# A nanobody against tubulin-specific chaperone A

A lone arginine stood at one end of a glutamate-rich helical patch on the target, tubulin-specific chaperone A from Saccharomycetales. A leucine and a tyrosine offered nonpolar surface near the middle.

Target sequence: MSPSPLQVKVSALKRLIKEEKLYQQEVSEQEQYVNKMKESNADEYEIKKQVEVLEESKRMVPQVTKKIGEHREALKSFLETYSGDEDLTAAKELLV

Starting nanobody (VHH): EVQLVESGGGLVQPGGSLRLSCAASGFTFSIYNMYWVRQAPGKGLEWVSEIDALDDETKYPQSVRGRFTISRDNAKNTLYLQMNSLRPEDTAVYYCAKALHVGLRPDGNFSLLVRGQGTLVTVSS

Co-folded model of the target and the binder:
Amino acid sequence: MSPSPLQVKVSALKRLIKEEKLYQQEVSEQEQYVNKMKESNADEYEIKKQVEVLEESKRMVPQVTKKIGEHREALKSFLETYSGDEDLTAAKELLV
Amino acid sequence: EVQLVESGGGLVQPGGSLRLSCAASGFTFSIYNMYWVRQAPGKGLEWVSEIDALDDETKYPQSVRGRFTISRDNAKNTLYLQMNSLRPEDTAVYYCAKALHVGLRPDGNFSLLVRGQGTLVTVSS
Repeated sequence: MSPSPLQVKVSALKRLIKEEKLYQQEVSEQEQYVNKMKESNADEYEIKKQVEVLEESKRMVPQVTKKIGEHREALKSFLETYSGDEDLTAAKELLV
Repeated sequence: EVQLVESGGGLVQPGGSLRLSCAASGFTFSIYNMYWVRQAPGKGLEWVSEIDALDDETKYPQSVRGRFTISRDNAKNTLYLQMNSLRPEDTAVYYCAKALHVGLRPDGNFSLLVRGQGTLVTVSS
């Protein structure tokens, strides 16, 4: 059975929230790795390369946070005109 | 310090099966999309399979769809490739690969992957 429009929106938003957490974890782990390279006096060029990878990861966090905001607004608008009988508990929890 | 160590390659007859394994370490395995890519003798790299980190959704090119199955075991930090109905054109070095960043889908750009050393699969009578 195909997912309903409500289920699709809830599922997409839940996925983005999980992704935001994972990007934040990646940043934290890459910061630790860069610090470890500096403490072990790794080659400066290799440190700069790893810092670039870290900065790329950092830029992804606000992009996904923005998408979360957009999806929350879309879900909020969808619920304002919703007339079905599906359980709205999960959707309402995502809007707090 | 990312390490990907492939194993399970070998010689097999056409129509046979092999299961490849990839032991991963030095990174949080469970949060990255993972891939198998292969390189046939004298050819470039070819994407073979993808598994999504969040929902384990898998994708395959038409050349292997229905014959190959990618899977992962996050508790063991291990990626697998089950290869069935093998053909001579499947002969290649097979590489386990990690996406460079969380959420990244390289879409054919192999420079956005971190690869292991590979394991040789030879399909020949």

Every structure and effect described here came from computational prediction, and none was measured. Residues are numbered sequentially along each chain, without an antibody numbering scheme.

In the starting model, the binder's CDR1 loop hydrogen-bonded through Thr28 and Tyr32 to target Glu29 and Glu26, respectively, while Ile31 lay against target Leu22 and Gln25. In CDR2, Asp52 and Asp55 formed salt bridges with target Arg15, and Leu54 rested alongside. CDR3 set His101 against target Val53, Glu56 and Ser57, and Val102 against target Leu22, Tyr23 and Glu26. All edits were made to the binder.

## Design 1

In the Leu100Arg/Gly103Val/Arg105Ser variant, the binder's predicted hold on the target was weaker than at the start. Binder Leu100 and Gly103 had only grazed the target, and Arg105 had sat near the like charge of target Arg15. The variant could not be placed reliably, so its contacts offered no explanation.

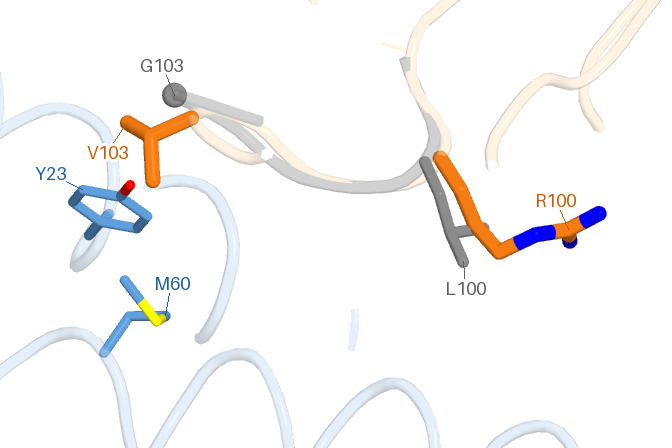
Gly103Val and Leu100Arg overlaid on the earlier pose near target Tyr23 and Met60, with old side chains gray, new ones orange and target residues blue. Here and below, any dashes link polar atoms that lie close in one sampled model; some don't hold up in repeat predictions, and the text doesn't count them.

## Design 2

The Thr28Leu/Val102Pro/Gly103Met variant was predicted to bind worse than the starting design. Its position was uncertain, but leucine cannot make binder Thr28's side-chain hydrogen bond. Proline lacks a backbone NH, so it may have disrupted the bonding of binder Val102's backbone to target Tyr23 and Glu26.

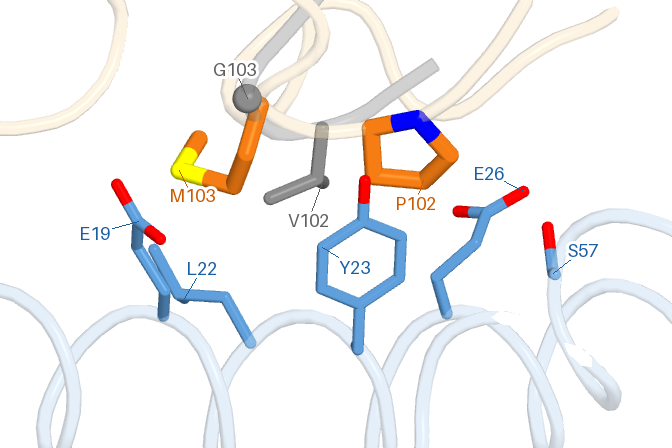
Val102Pro and Gly103Met beside target Glu19, Leu22, Tyr23 and Glu26.

## Design 3

The Tyr32Lys/Leu54Glu/Gly103Tyr mutant was expected to bind less avidly than the starting design. No dependable complex emerged. Binder Leu54 had rested against target Arg15, Lys18, Glu19 and Leu22. Even charged side chains have nonpolar stems, and glutamate may have suited these poorly.

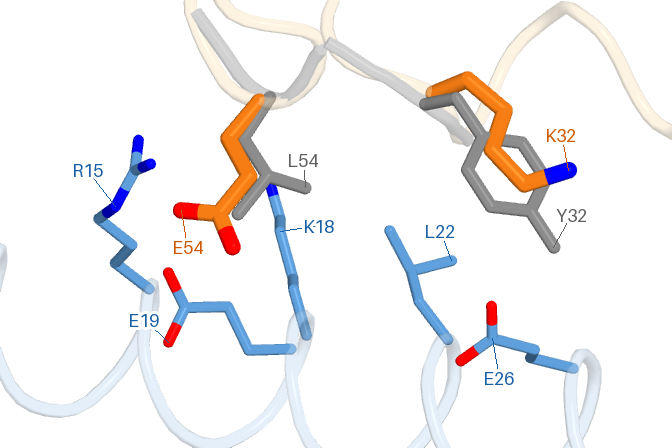
Leu54Glu and Tyr32Lys overlaid on the earlier pose, with target Arg15, Lys18, Glu19, Leu22 and Glu26.

## Design 4

In the Ile31Gly/Tyr32Phe/Arg105His variant, the modelled hold was essentially unchanged, and the starting design was kept. Binder Phe32 still lay against target Glu26 but lacked tyrosine's hydrogen bond. Target Leu22 lost its packing with binder Leu54 and only brushed Gly31, while binder His105 skimmed target Arg15. Binder His101 perhaps compensated, gaining a hydrogen bond to target Glu26 and packing against Glu56.

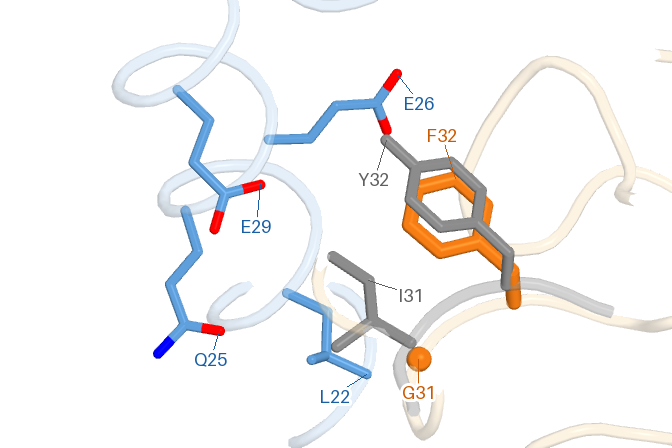
Ile31Gly and Tyr32Phe beside target Leu22, Gln25, Glu26 and Glu29.

## Design 5

The Ile31Tyr/Leu54Asp/Gly103Val variant bound worse than the starting design in the prediction. Its placement was unresolved. Binder Ile31 and Leu54 had both covered target Leu22, and a bulky ring and a short carboxylate may have been poor substitutes.

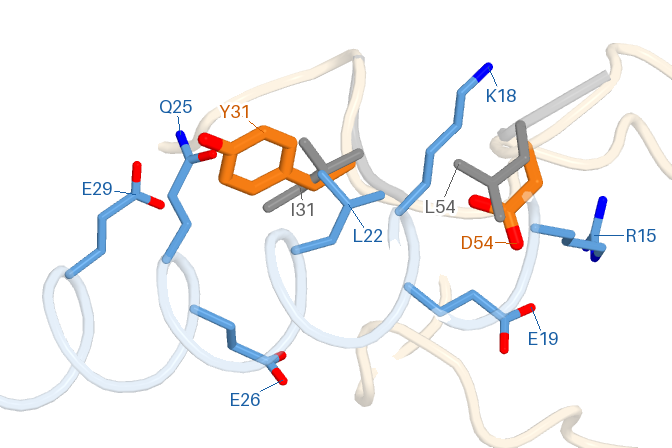
Leu54Asp and Ile31Tyr overlaid on the earlier pose, with target residues including Arg15, Glu19, Leu22 and Gln25.

## Design 6

The Ile31Leu/Asp52Ser/Gly103Thr mutant was expected to bind less tightly than the starting design. Serine removed the charge that had paired binder Asp52 with target Arg15. That was a plausible cost, although with simultaneous edits and no trustworthy structure the cause stayed open.

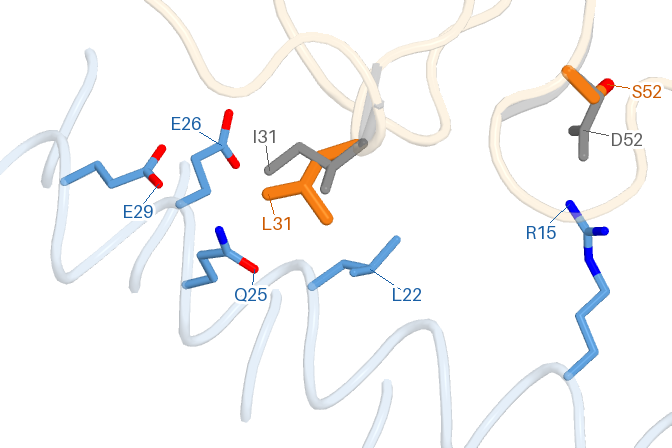
Ile31Leu and Asp52Ser overlaid on the earlier pose, with target residues including Arg15, Leu22 and Gln25.

## Design 7

In the Ile31Val/His101Met/Val102Met variant, the computed hold was weaker, leaving the start as the best design so far. The new contacts could not be established, but methionine lacks the ring nitrogens that suited binder His101 to hydrogen bonding with target Glu56 and Ser57.

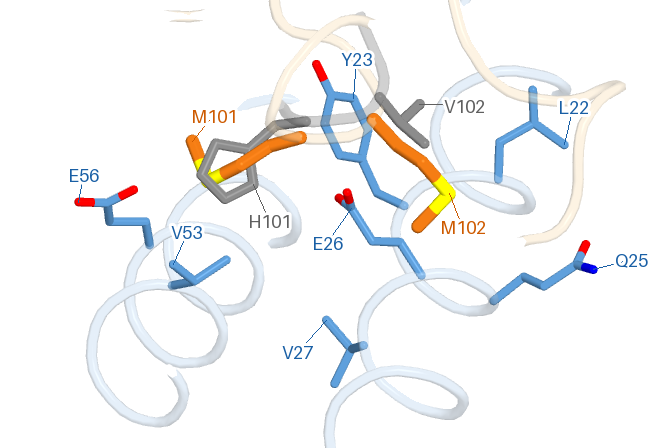
His101Met and Val102Met overlaid on the earlier pose, with target residues including Leu22, Tyr23, Val53 and Glu56.

## Design 8

The Leu100Arg/Arg105Ser/Asp107Gly variant was predicted to bind better and became the best design so far, with all three edits carried forward. Binder Arg100 formed a salt bridge with target Glu56, whereas leucine had merely grazed target Glu26. Binder His101 added packing against target Glu56 and Ser57. Ser105 made no lasting contact, but the binder no longer held a positive charge there near target Arg15.

Binder position 107 had no steady contact before or after. Design 1 had shared the other two edits, so the different outcome traced to position 103, position 107 or both.

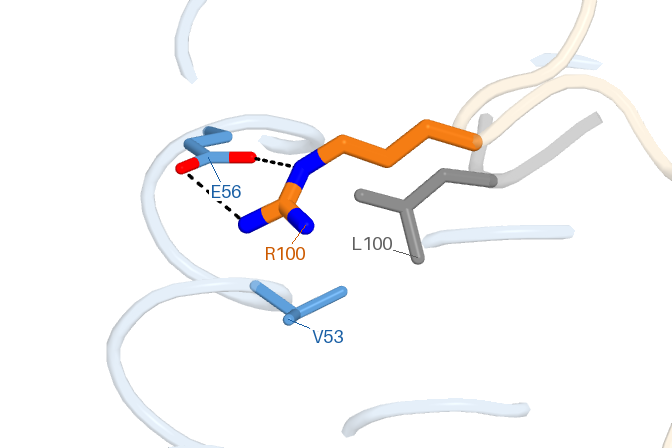
Leu100Arg beside target Val53 and Glu56.

## Design 9

The Arg100Leu/Gly103Leu/Gly107Leu mutant was expected to bind less avidly than design 8. Binder Leu103 gained packing against target Glu19, Leu22 and Tyr23, but the salt bridge to target Glu56 disappeared. So did binder Val102's backbone hydrogen bond to target Tyr23 and binder Leu54's contact with target Glu19. Replacing two flexible glycines may also have constrained the loop.

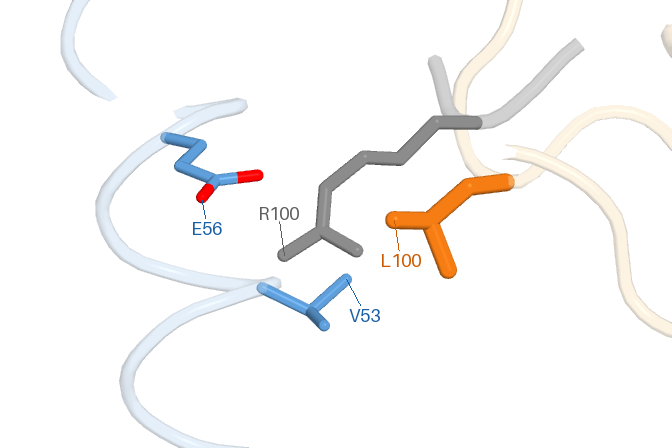
Arg100Leu beside target Val53 and Glu56.

## Design 10

In the Asp55Gln/Arg100Ile/His101Lys variant, the predicted hold was far weaker than in design 8. No reliable arrangement was found. The edits removed charges that had paired with target Arg15 and Glu56 and swapped a hydrogen-bonded ring for a long, flexible chain, possibly loosening both ends of the interface together.

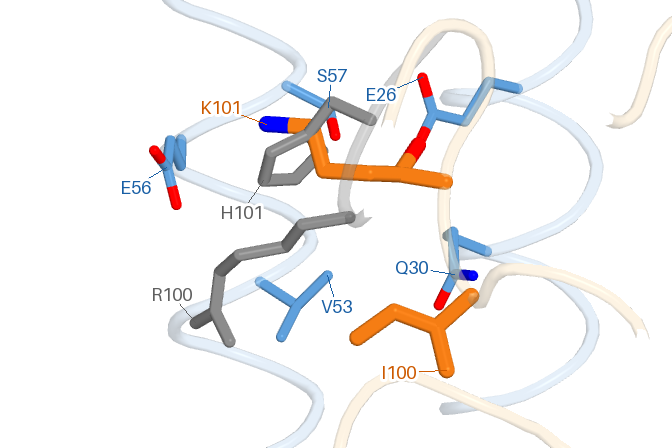
His101Lys and Arg100Ile beside target Glu26, Gln30, Val53, Glu56 and Ser57.

## Design 11

The Ile31Thr/Tyr32Arg/Leu104Ile variant was computed to bind far worse than design 8. Binder Ile31 and Tyr32 had lain along target Leu22, Gln25 and Glu26, while binder Leu104 had only brushed target Tyr23. Arginine might seem a natural partner for that glutamate, but the variant found no convincing position. More polar side chains may have spoiled CDR1's packing.

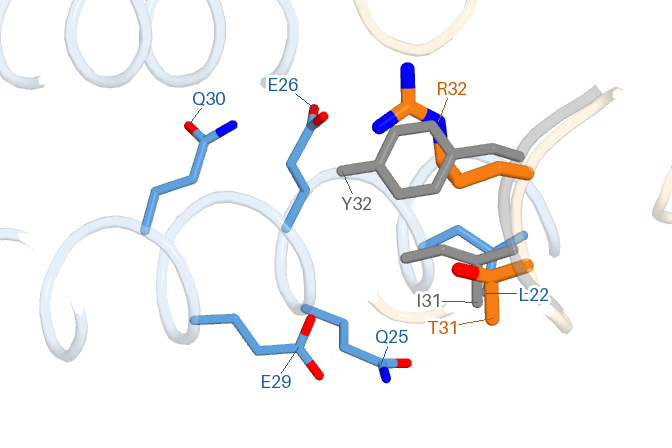
Ile31Thr and Tyr32Arg overlaid on the earlier pose, with target Leu22, Gln25, Glu26, Glu29 and Gln30.

## Design 12

The Leu54Ile/Arg100Asn/His101Glu mutant was expected to bind far less avidly than design 8. Its geometry was uncertain. Asparagine could not preserve the salt bridge to target Glu56, and a glutamate at binder position 101 may have been repelled by that same residue.

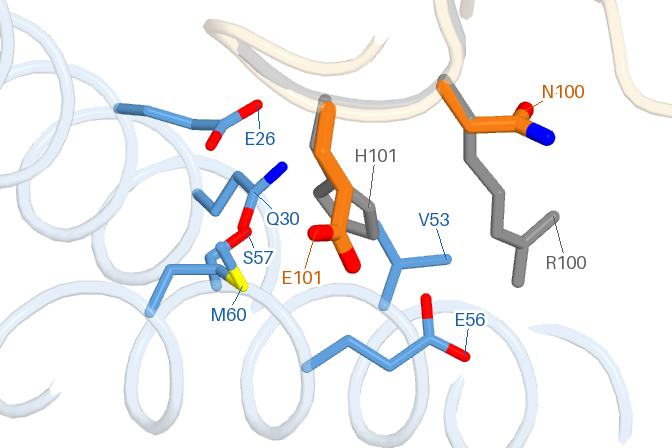
His101Glu and Arg100Asn overlaid on the earlier pose, with target residues including Glu26, Val53, Glu56 and Ser57.

## Design 13

In the Tyr32Asn/His101Tyr/Val102Asn variant, the modelled hold was far weaker than in design 8. Without a credible complex, the reasons could only be inferred. Tyrosine may have been too large for binder His101's niche, and asparagine too polar to replace binder Val102 against target Leu22 and Tyr23.

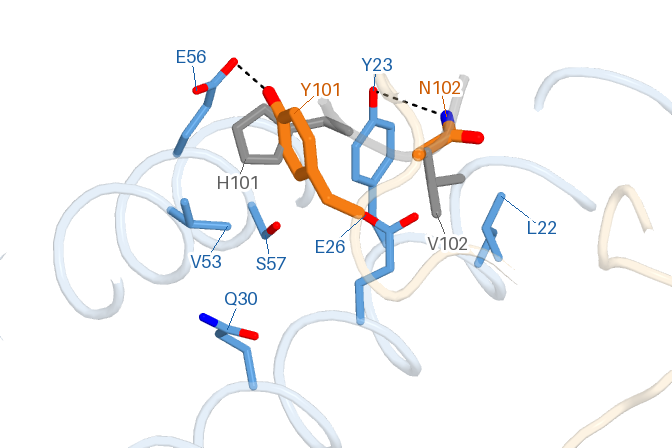
His101Tyr and Val102Asn among target residues including Leu22, Tyr23, Glu26 and Glu56.

## Design 14

The Arg100Leu/Gly103Val/Ser105Arg variant was predicted to bind better than design 8 and replaced it as the best design so far. Binder Val103 settled against target Glu19 and Tyr23, where glycine had scarcely reached the tyrosine. The gain came despite losing the salt bridge to target Glu56, binder Tyr32's contacts with target Glu26 and binder Leu54's packing against target Glu19. Binder Arg105 also returned to the vicinity of target Arg15.

Valine's compact nonpolar surface may have outweighed these costs. Yet it had also appeared in designs 1 and 5, which ranked below the start, so any benefit seemed to depend on the surrounding sequence, perhaps including binder Gly107.

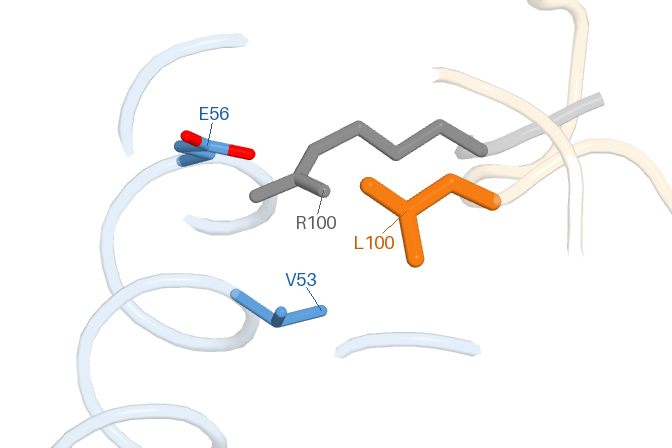
Arg100Leu beside target Val53 and Glu56.

## Design 15

The Asp55Glu/Leu100Lys/His101Ala mutant was expected to bind far less avidly than design 14. It could not be positioned with confidence. Binder His101 had been hydrogen-bonding to target Glu26, Glu56 and Ser57, a network that alanine's methyl group cannot support. Lengthening binder Asp55 may also have disturbed its pairing with target Arg15.

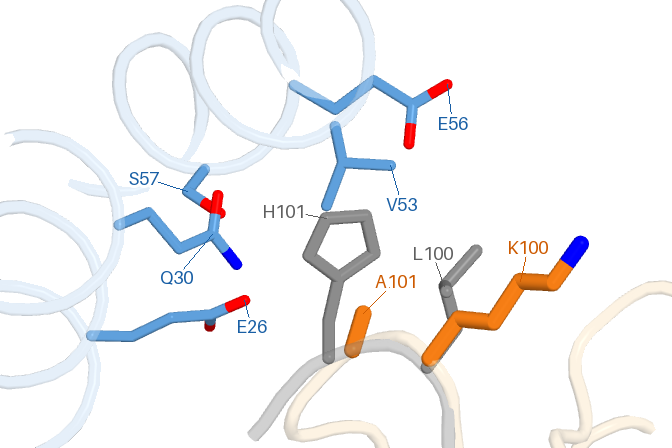
His101Ala and Leu100Lys overlaid on the earlier pose, with target Glu26, Gln30, Val53, Glu56 and Ser57.

## Design 16

In the Ile31Asn/Asp52Glu/His101Ser variant, the computed hold was far weaker than in design 14. The new contacts were unresolved. Serine can hydrogen-bond, but it was probably too short to span binder His101's partners. The other edits altered side chains that had met target Leu22 and Arg15.

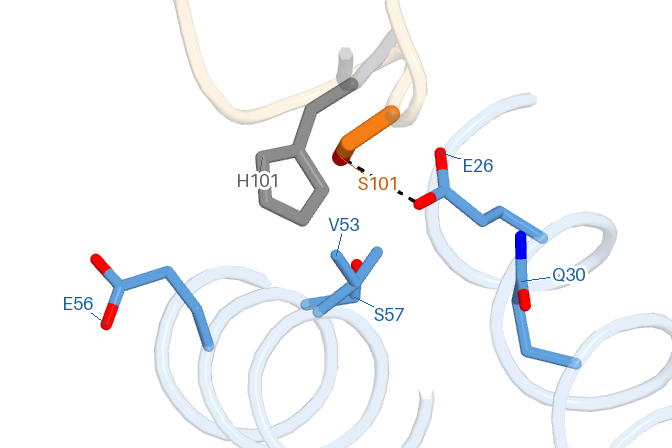
His101Ser beside target Glu26, Gln30, Val53, Glu56 and Ser57.

## Design 17

The Thr28Gln/Leu54Lys/His101Ala variant was predicted to bind far worse than design 14. Again, no dependable placement emerged. Losing the histidine ring was one likely cost, and a lysine at binder position 54 may have been repelled by target Arg15 and Lys18.

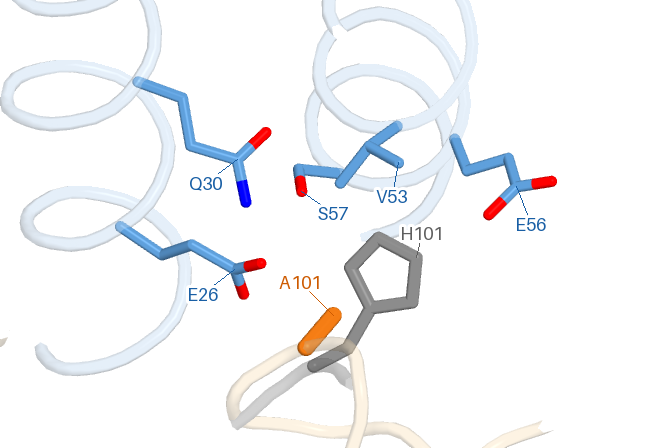
His101Ala overlaid on the earlier pose, with target Glu26, Gln30, Val53, Glu56 and Ser57.

## What this target wants from a binder

Design 14 was the best overall, with far better predicted binding than the start and an interface modelled with moderate confidence. After the reversions, its only net edits were Gly103Val/Asp107Gly, neither of which was tested alone.

Final sequence: EVQLVESGGGLVQPGGSLRLSCAASGFTFSIYNMYWVRQAPGKGLEWVSEIDALDDETKYPQSVRGRFTISRDNAKNTLYLQMNSLRPEDTAVYYCAKALHVVLRPGGNFSLLVRGQGTLVTVSS

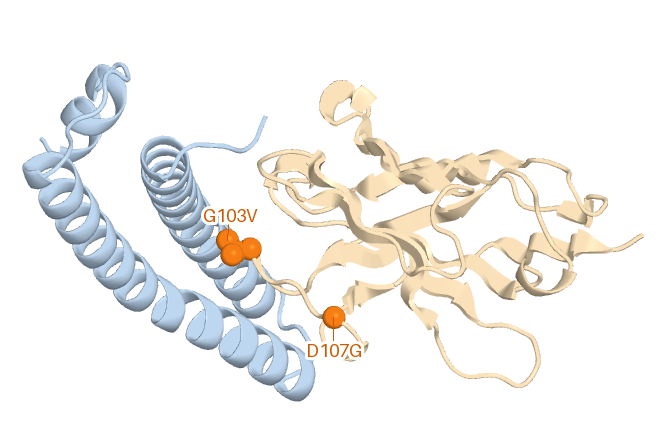
The whole final complex, with the target pale blue, the binder pale orange and side chains that differ from the start as orange spheres.

The predictions favored a binder CDR3 with histidine at 101, linking target Glu26, Glu56 and Ser57, and compact nonpolar side chains at 102 and 103, around target Tyr23. Both improvements carried glycine at binder position 107, which may have acted through loop shape. Elsewhere on the binder, the favored designs kept aspartates at 52 and 55 for target Arg15, aliphatic side chains at 31 and 54 for target Leu22, and threonine at 28 for target Glu29.

Binder Arg100's salt bridge and Tyr32's hydrogen bond appeared dispensable, as did Ile31's packing in one setting. The predictions disfavored every combination that replaced binder His101 or Val102, put a charge at 54, or altered Asp52 or Asp55, although each of those changes was tried only alongside others.